Antibody variants against the cation-independent mannose-6-phosphate receptor

The target is a segment of the bovine cation-independent mannose-6-phosphate receptor: LLCGVSDGKQRFDLSALARHSELEQNWEAVDGSQREAEKKHFFINICHRVLQTGQARGCPEDAAVCAVDKNGSKNLGRFISSPTREKGNIQLSYSDGDECGGGQKIITNITLMCKPGDLESAPVLTTSRADGCFYEFEWRTAAACVL

The starting antibody Fv, numbered sequentially along each chain: VH: QVQLVQSGAEVKKPGASVKVSCKAFGYTFTDYYMHWVRQAPGQGLEWVGWIFPNKGGTNYAQKFQGRVTMTRDTSISTAYMELSRLRSDDTAVYYCAREPGYSYGFFDSWGQGTMVTVSS VL: DIQMTQSPSSVSASVGDRVTIACQASQLIRNYLNWYQQRPGKAPQLLIYAASSLQSGVPSRFSGSGSGTDFTLTINSLQPEDFATYYCQQSWMIPWTFGGGTKLEIK

Computed backbone of the complex, before any changes:
Amino acid sequence: LLCGVSDGKQRFDLSALARHSELEQNWEAVDGSQREAEKKHFFINICHRVLQTGQARGCPEDAAVCAVDKNGSKNLGRFISSPTREKGNIQLSYSDGDECGGGQKIITNITLMCKPGDLESAPVLTTSRADGCFYEFEWRTAAACVL
Amino acid sequence: QVQLVQSGAEVKKPGASVKVSCKAFGYTFTDYYMHWVRQAPGQGLEWVGWIFPNKGGTNYAQKFQGRVTMTRDTSISTAYMELSRLRSDDTAVYYCAREPGYSYGFFDSWGQGTMVTVSS
Amino acid sequence: DIQMTQSPSSVSASVGDRVTIACQASQLIRNYLNWYQQRPGKAPQLLIYAASSLQSGVPSRFSGSGSGTDFTLTINSLQPEDFATYYCQQSWMIPWTFGGGTKLEIK
Repeated sequence: LLCGVSDGKQRFDLSALARHSELEQNWEAVDGSQREAEKKHFFINICHRVLQTGQARGCPEDAAVCAVDKNGSKNLGRFISSPTREKGNIQLSYSDGDECGGGQKIITNITLMCKPGDLESAPVLTTSRADGCFYEFEWRTAAACVL
Repeated sequence: QVQLVQSGAEVKKPGASVKVSCKAFGYTFTDYYMHWVRQAPGQGLEWVGWIFPNKGGTNYAQKFQGRVTMTRDTSISTAYMELSRLRSDDTAVYYCAREPGYSYGFFDSWGQGTMVTVSS
Repeated sequence: DIQMTQSPSSVSASVGDRVTIACQASQLIRNYLNWYQQRPGKAPQLLIYAASSLQSGVPSRFSGSGSGTDFTLTINSLQPEDFATYYCQQSWMIPWTFGGGTKLEIK
């Protein structure tokens, strides 16, 4: 698996966003549309499983995105595919998450968009499908810019 | 009022198994992790593992992996810890303790403890 | 595993004294540090969570401080009921680990 993509002309490398050590922190997002007691918190890593530290300590070992709420933790997808170019952006698709009904497993897509000079931004939840089987995040970051 | 009530003391021979229960009162059982922590006589505290009662997911300290099983019955708000192939150094008070499902990870309520004595 | 080192292992003090107990983690744990009091023959009870947050119902003479690896529990103006054993505990990563304890005895 690669933490980047090349189309033969341009190269992209997301490795600056990867978190490898318990001294680092997972990236986080919150579903702010929920009441406080029902809020779902998302712990996200790039090209790597979520670090099982802090409030993500109960996350499944192989999750690359993990949701945590009062009901426990869920695997929202694993890093088992390399990033791709999609409509001028970079897409990371995490698949083979937890079961979510009807034989389906949860998939999470992260769309990374170039924003020169900004490595301190955060992913933003843009889609949470009502059946719980699909999640989308967008992320404007310098890491998504051409090398 | 939150209360955790554990089963009574047990005396066991080496090689046997023990199953300790912890019944929860005064809160929504499925909103909290249930942990087990033990304390050998005159010693400090040692974390054994947790169960999250909602889905029954567990996590055990490596030294107990393969010997401990944590279960629950949500219909009676009760958690269980079974420890097999007992040795004399398993002699301890075993506590259940709850932890909020999304928190800094602390035990805000404890059972009274269950003494398990393992002797020949 | 994260080792938690408490000091001192015991302390003698009088009612009205101020006591501090130190706890050191073998690696960074941010503020994921809790303090418990255990009276003889009783289960532990939570005093402080997240390094410095006082649990509901705990007297204000108890306070916690620190972050990273070095933490302190302070008890101002000791009362007779404060003579007990105190444990720190990290909740940053599993296995969760406790300090060896500090026994506070009456002088």

All structures and binding outcomes here are computed predictions, not measurements.

1. Q: What does heavy Asn59→Tyr, in CDR-H2, do to the starting design? A: Predicted affinity is lower, so the start remains the baseline. The asparagine has no consistent contact with the target, and with tyrosine the complex cannot be modelled reliably. The ring may be hard to accommodate, but the contacts do not show the cause.

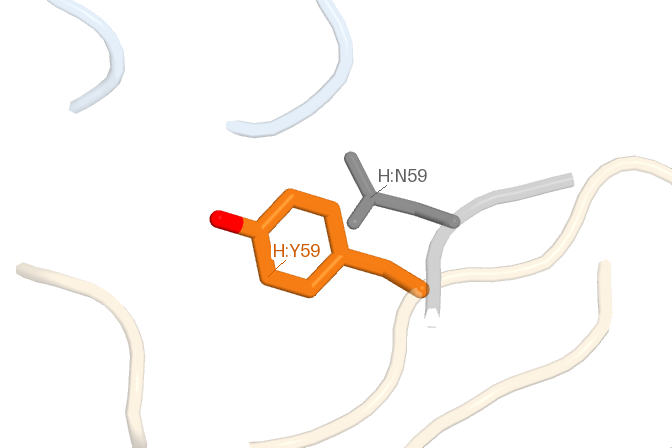
Heavy Asn59→Tyr, with the old side chain gray and the new one orange; target residues, blue in close-ups, are too distant to appear here. These views use one predicted model apiece and draw its polar contacts as dashes; a bond that most other predictions lack is treated as absent in the text.

2. Q: How does light Trp92→Thr, in CDR-L3, fare? A: It comes out behind in the prediction and is dropped. The tryptophan lies against target Thr53 and Gly54 and hydrogen-bonds to the backbone of target Glu22, while its own backbone bonds to that of Gly54. The threonine variant's placement is uncertain, but such a small side chain probably cannot replace the broad indole surface.

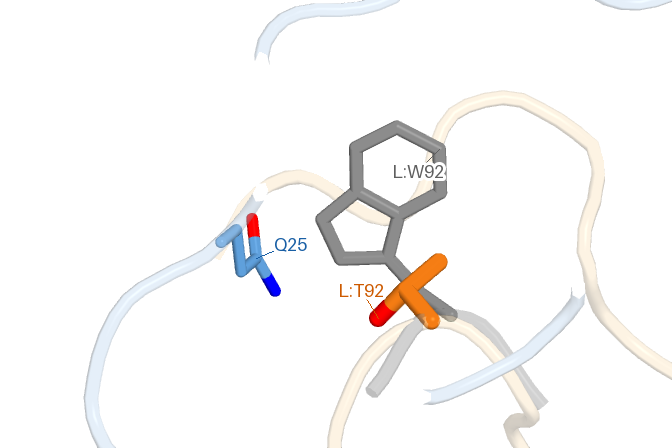
Light Trp92→Thr with target Gln25, the old binder superimposed on the new model.

3. Q: What follows from heavy Asn59→Lys? A: Predicted affinity is higher, and this becomes the baseline. Where asparagine has no regular partner, lysine just reaches target Gln52 and Glu61. A flexible, positive side chain near the glutamate may suit this spot better than neutral asparagine or bulky tyrosine, though the contact is faint.

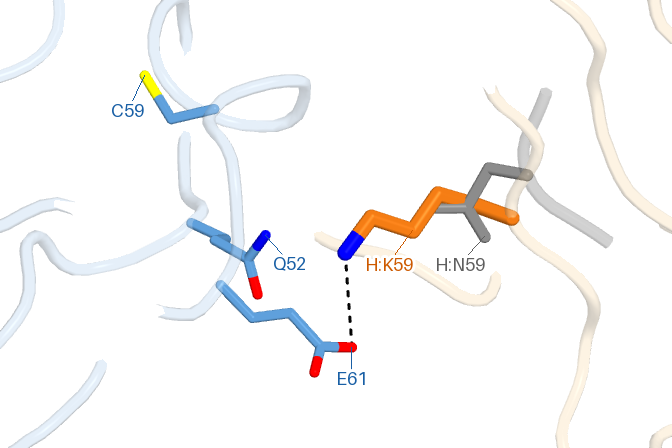
Heavy Asn59→Lys with target Gln52, Cys59 and Glu61.

4. Q: What is the effect of heavy Asn54→Thr, in CDR-H2? A: Predicted affinity is about the same, and the baseline stands. Both small polar residues only graze target Asn71. Elsewhere, target Gln55 trades a hydrogen bond with heavy Tyr102 for one with the backbone of heavy Ser103, and light Met93 loses contact with target Glu22.

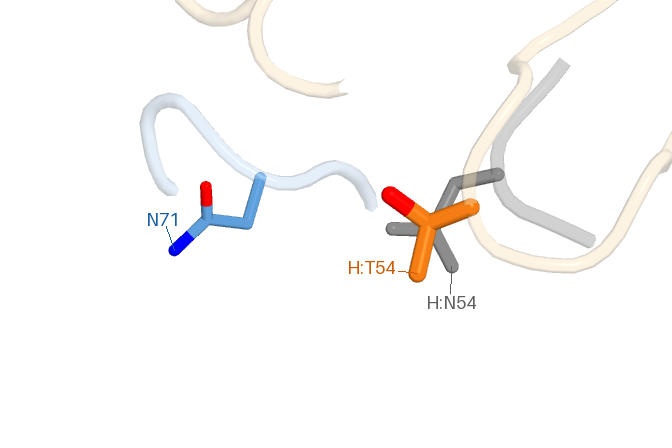
Heavy Asn54→Thr beside target Asn71.

5. Q: What happens with heavy Asp31→Tyr + heavy Gly105→His + light Met93→Asn? A: The combination is expected to reduce affinity sharply and is not kept. In the baseline, heavy Asp31 in CDR-H1 brushes target Lys70 and Asn71, heavy Gly105 in CDR-H3 skims target Arg57, and light Met93 in CDR-L3 rests on target Glu22. The variant yields no dependable arrangement. Histidine might crowd the arginine, or the lost negative charge near the lysine might matter, but no mutation can be singled out.

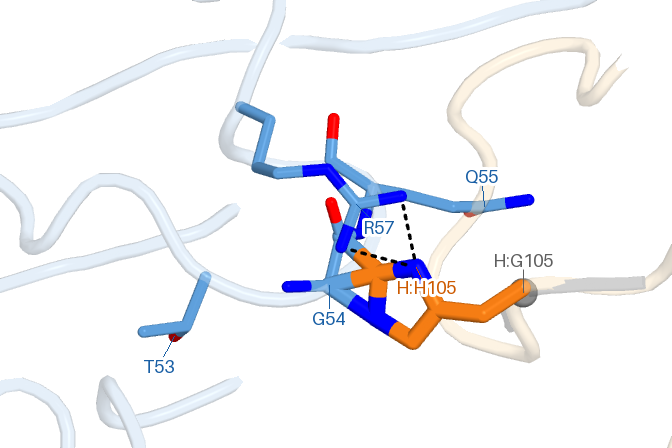
Heavy Gly105→His with target Thr53, Gly54, Gln55 and Arg57, the old binder overlaid on the new model.

6. Q: How does heavy Tyr102→His + heavy Gly105→Gln + light Arg30→Tyr compare with the baseline? A: It comes out far behind in the prediction and is discarded. Heavy Tyr102 in CDR-H3 nestles against target His41, Gln55 and Val68, hydrogen-bonding to the histidine and glutamine. Heavy Gly105 and light Arg30, in CDR-L1, make only glancing contact with target Arg57 and Gln25, respectively. How the variant would sit is unclear. Losing the tyrosine or filling the space beside the glycine could be responsible, but this step does not separate the mutations.

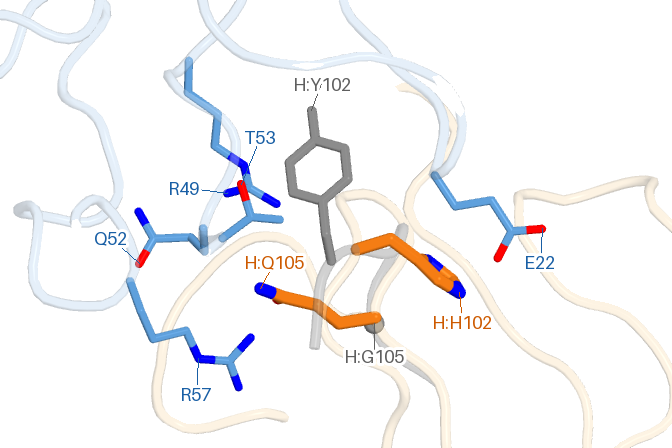
Heavy Tyr102→His + heavy Gly105→Gln with target Glu22, Arg49, Gln52, Thr53 and Arg57, the old binder superimposed on the new model.

7. Q: What comes of heavy Phe52→Asn + light Leu28→Tyr + light Met93→Lys? A: The prediction is roughly level, so none is carried forward. In CDR-H2, the packing of heavy Phe52 against target Asn71 and Gly72 gives way to a hydrogen bond with the Asn71 backbone. Light Tyr28 in CDR-L1 meets target Leu23, where the baseline's leucine has no consistent contact, and light Lys93 stays against target Glu22 while adding a salt bridge. Target Gln55 gains hydrogen bonds with light Tyr32 and the heavy Ser103 backbone but loses its bond to heavy Tyr102. Gains and losses may cancel, especially as polar groups must shed water to pair up.

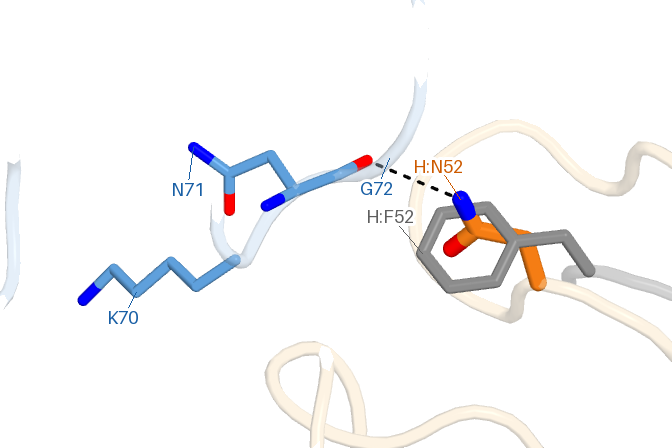
Heavy Phe52→Asn with target Lys70, Asn71 and Gly72.

8. Q: What does light Trp96→Tyr, in CDR-L3, do? A: It is expected to enhance affinity and joins heavy Lys59 in the baseline. Either ring lies against target Arg57, but tyrosine also hydrogen-bonds to it, as the backbone of light Ser91 now does. Target Gln55 gains bonds with light Tyr32 and the heavy Ser103 backbone, while losing its bond to heavy Tyr102 and its packing with light Tyr32. Heavy Trp50 also stops leaning on the arginine. Better polar partners for that charged side chain plausibly outweigh these losses.

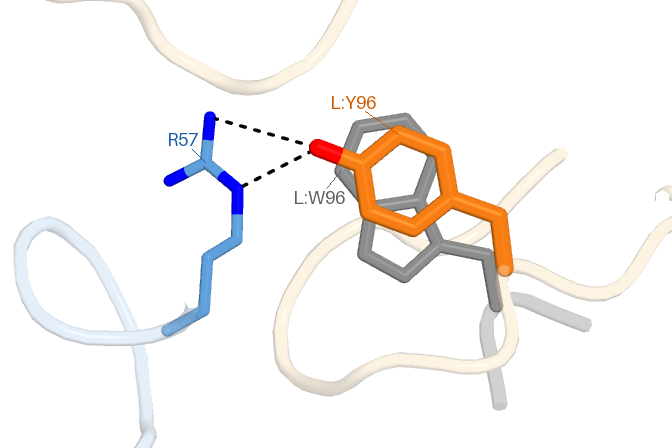
Light Trp96→Tyr beside target Arg57.

9. Q: How does light Tyr32→Val, in CDR-L1, fare? A: Predicted affinity is much lower, and tyrosine stays. It covers target Gly54 and hydrogen-bonds to both the backbone and side chain of target Gln55. No trustworthy complex emerges with valine, which is short, lacks a hydroxyl and probably can do neither job.

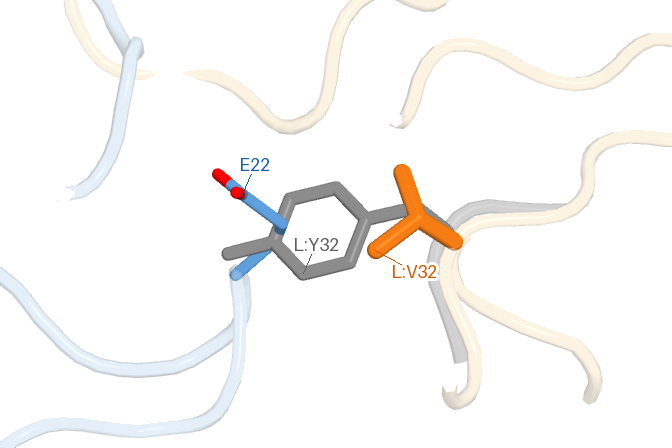
Light Tyr32→Val with target Glu22, the old binder overlaid on the new model.

10. Q: What is the effect of heavy Gly101→Met, in CDR-H3? A: Affinity is expected to change little, so the baseline holds. Glycine only skirts target Val68, Asp69 and Lys70, whereas methionine settles against Lys70. Heavy Tyr102 gains contact with target Lys39 and hydrogen bonds to the backbones of Lys39 and Asp69, but no longer rests on target Gln55. Heavy Asp31 also loses a salt bridge to target Lys70, so the exchanges may offset one another.

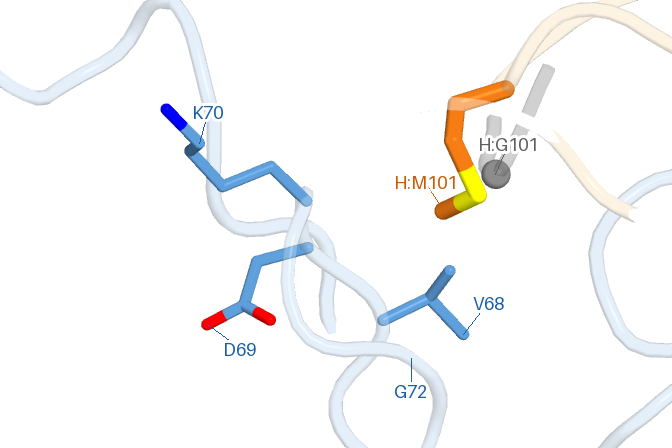
Heavy Gly101→Met with target Val68, Asp69, Lys70 and Gly72.

11. Q: What happens with heavy Gly101→Trp? A: It comes out ahead in the prediction and is adopted as the baseline. The indole spreads across target Val68, Asp69 and Lys70, which glycine scarcely reaches. A broad, rigid ring seems to cover this stretch more effectively than methionine's narrow chain.

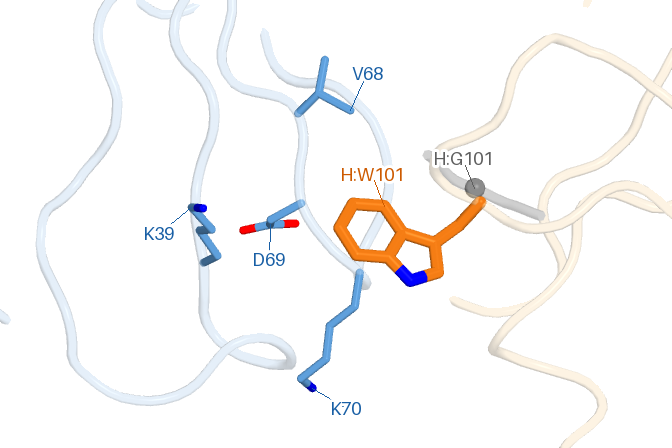
Heavy Gly101→Trp with target Lys39, Val68, Asp69 and Lys70.

12. Q: What follows from light Ser91→Leu, in CDR-L3? A: Predicted affinity is far lower, so serine is retained. Its backbone hydrogen-bonds to target Arg57, while the leucine variant cannot be placed with any certainty. Leucine has the same backbone groups, which suggests that its bulk, or the missing hydroxyl, disturbs the loop around the arginine.

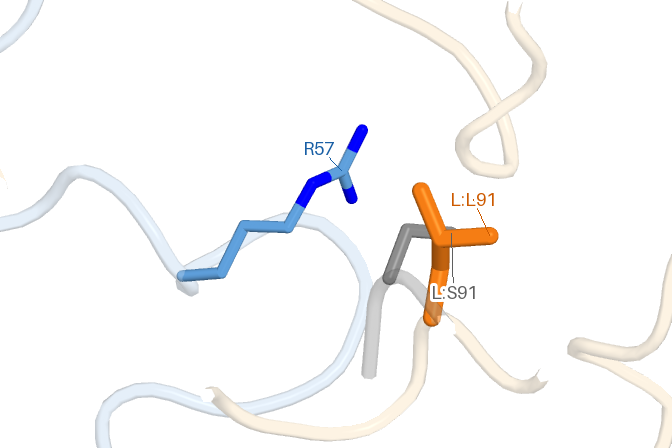
Light Ser91→Leu with target Arg57, the old binder superimposed on the new model.

13. Q: How does heavy Ser103→Asp, in CDR-H3, compare? A: It comes out about even in the prediction and is not taken up. Both residues bond through their backbone to target Gln55 and Arg57, which may explain the tolerance. Heavy Phe52 loses its packing with target Lys70 and Asn71, and light Tyr32 a hydrogen bond to target Gln55, at no clear net cost.

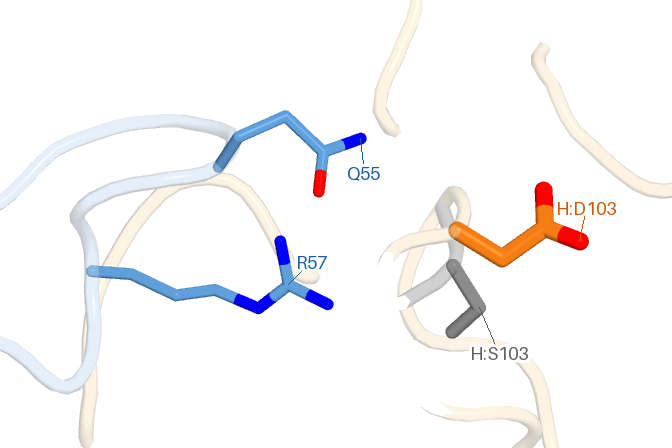
Heavy Ser103→Asp with target Gln55 and Arg57.

14. Q: What does heavy Trp101→Gln do? A: It is expected to reduce affinity, and tryptophan remains. Glutamine keeps contact with target Lys70 and hydrogen-bonds to its backbone, but gives up the packing against target Val68 and Asp69. Heavy Tyr102 swaps its bond to target His41 for bonds to the backbones of target Lys39, Val68 and Asp69. Heavy Asn54 and Lys59 no longer sit against target Asn71 and Gly58, respectively. The added hydrogen bonds apparently do not repay the lost surface contact.

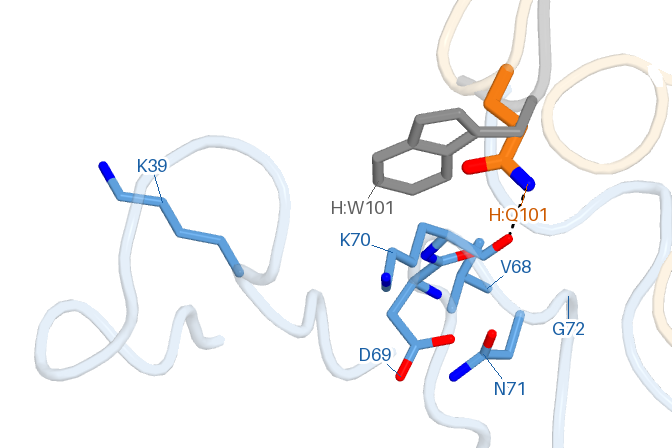
Heavy Trp101→Gln with target Lys39, Val68, Asp69, Lys70, Asn71 and Gly72.

The best design overall is that of step 11, carrying heavy Asn59→Lys + heavy Gly101→Trp + light Trp96→Tyr. Its interface is modelled with confidence, and its predicted affinity is far higher than the start's.

Its sequence is: VH: QVQLVQSGAEVKKPGASVKVSCKAFGYTFTDYYMHWVRQAPGQGLEWVGWIFPNKGGTKYAQKFQGRVTMTRDTSISTAYMELSRLRSDDTAVYYCAREPWYSYGFFDSWGQGTMVTVSS VL: DIQMTQSPSSVSASVGDRVTIACQASQLIRNYLNWYQQRPGKAPQLLIYAASSLQSGVPSRFSGSGSGTDFTLTINSLQPEDFATYYCQQSWMIPYTFGGGTKLEIK

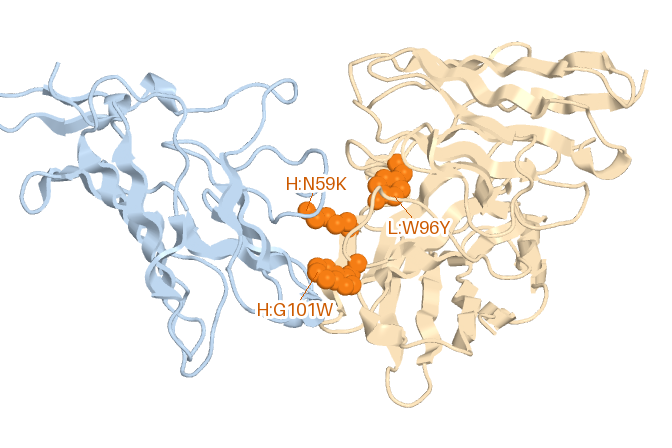
The whole final complex, with the target pale blue, the binder pale orange and side chains that differ from the start as orange spheres.

The predictions favor a binder that surrounds the target loop from Thr53 to Gly58. Target Arg57 takes a salt bridge from acidic heavy Glu99, a ring and hydroxyl from light Tyr96, and backbone hydrogen bonds from light Ser91 and heavy Ser103. Aromatic light Trp92, light Tyr32 and heavy Trp50 line the same loop, while heavy Tyr102 spans target Gln55, His41 and Val68. They also favor a broad aromatic at heavy position 101, over target Val68 to Lys70, and lysine at heavy position 59.

Heavy Thr54 and Asp103 are tolerated without predicted gain. The predictions argue against small replacements for light Tyr32 or Trp92, leucine at light position 91, tyrosine at heavy position 59, and trading heavy Trp101 for glutamine. Enlarging heavy Gly105 beside target Arg57 also looks risky, although that evidence comes only from combined mutations.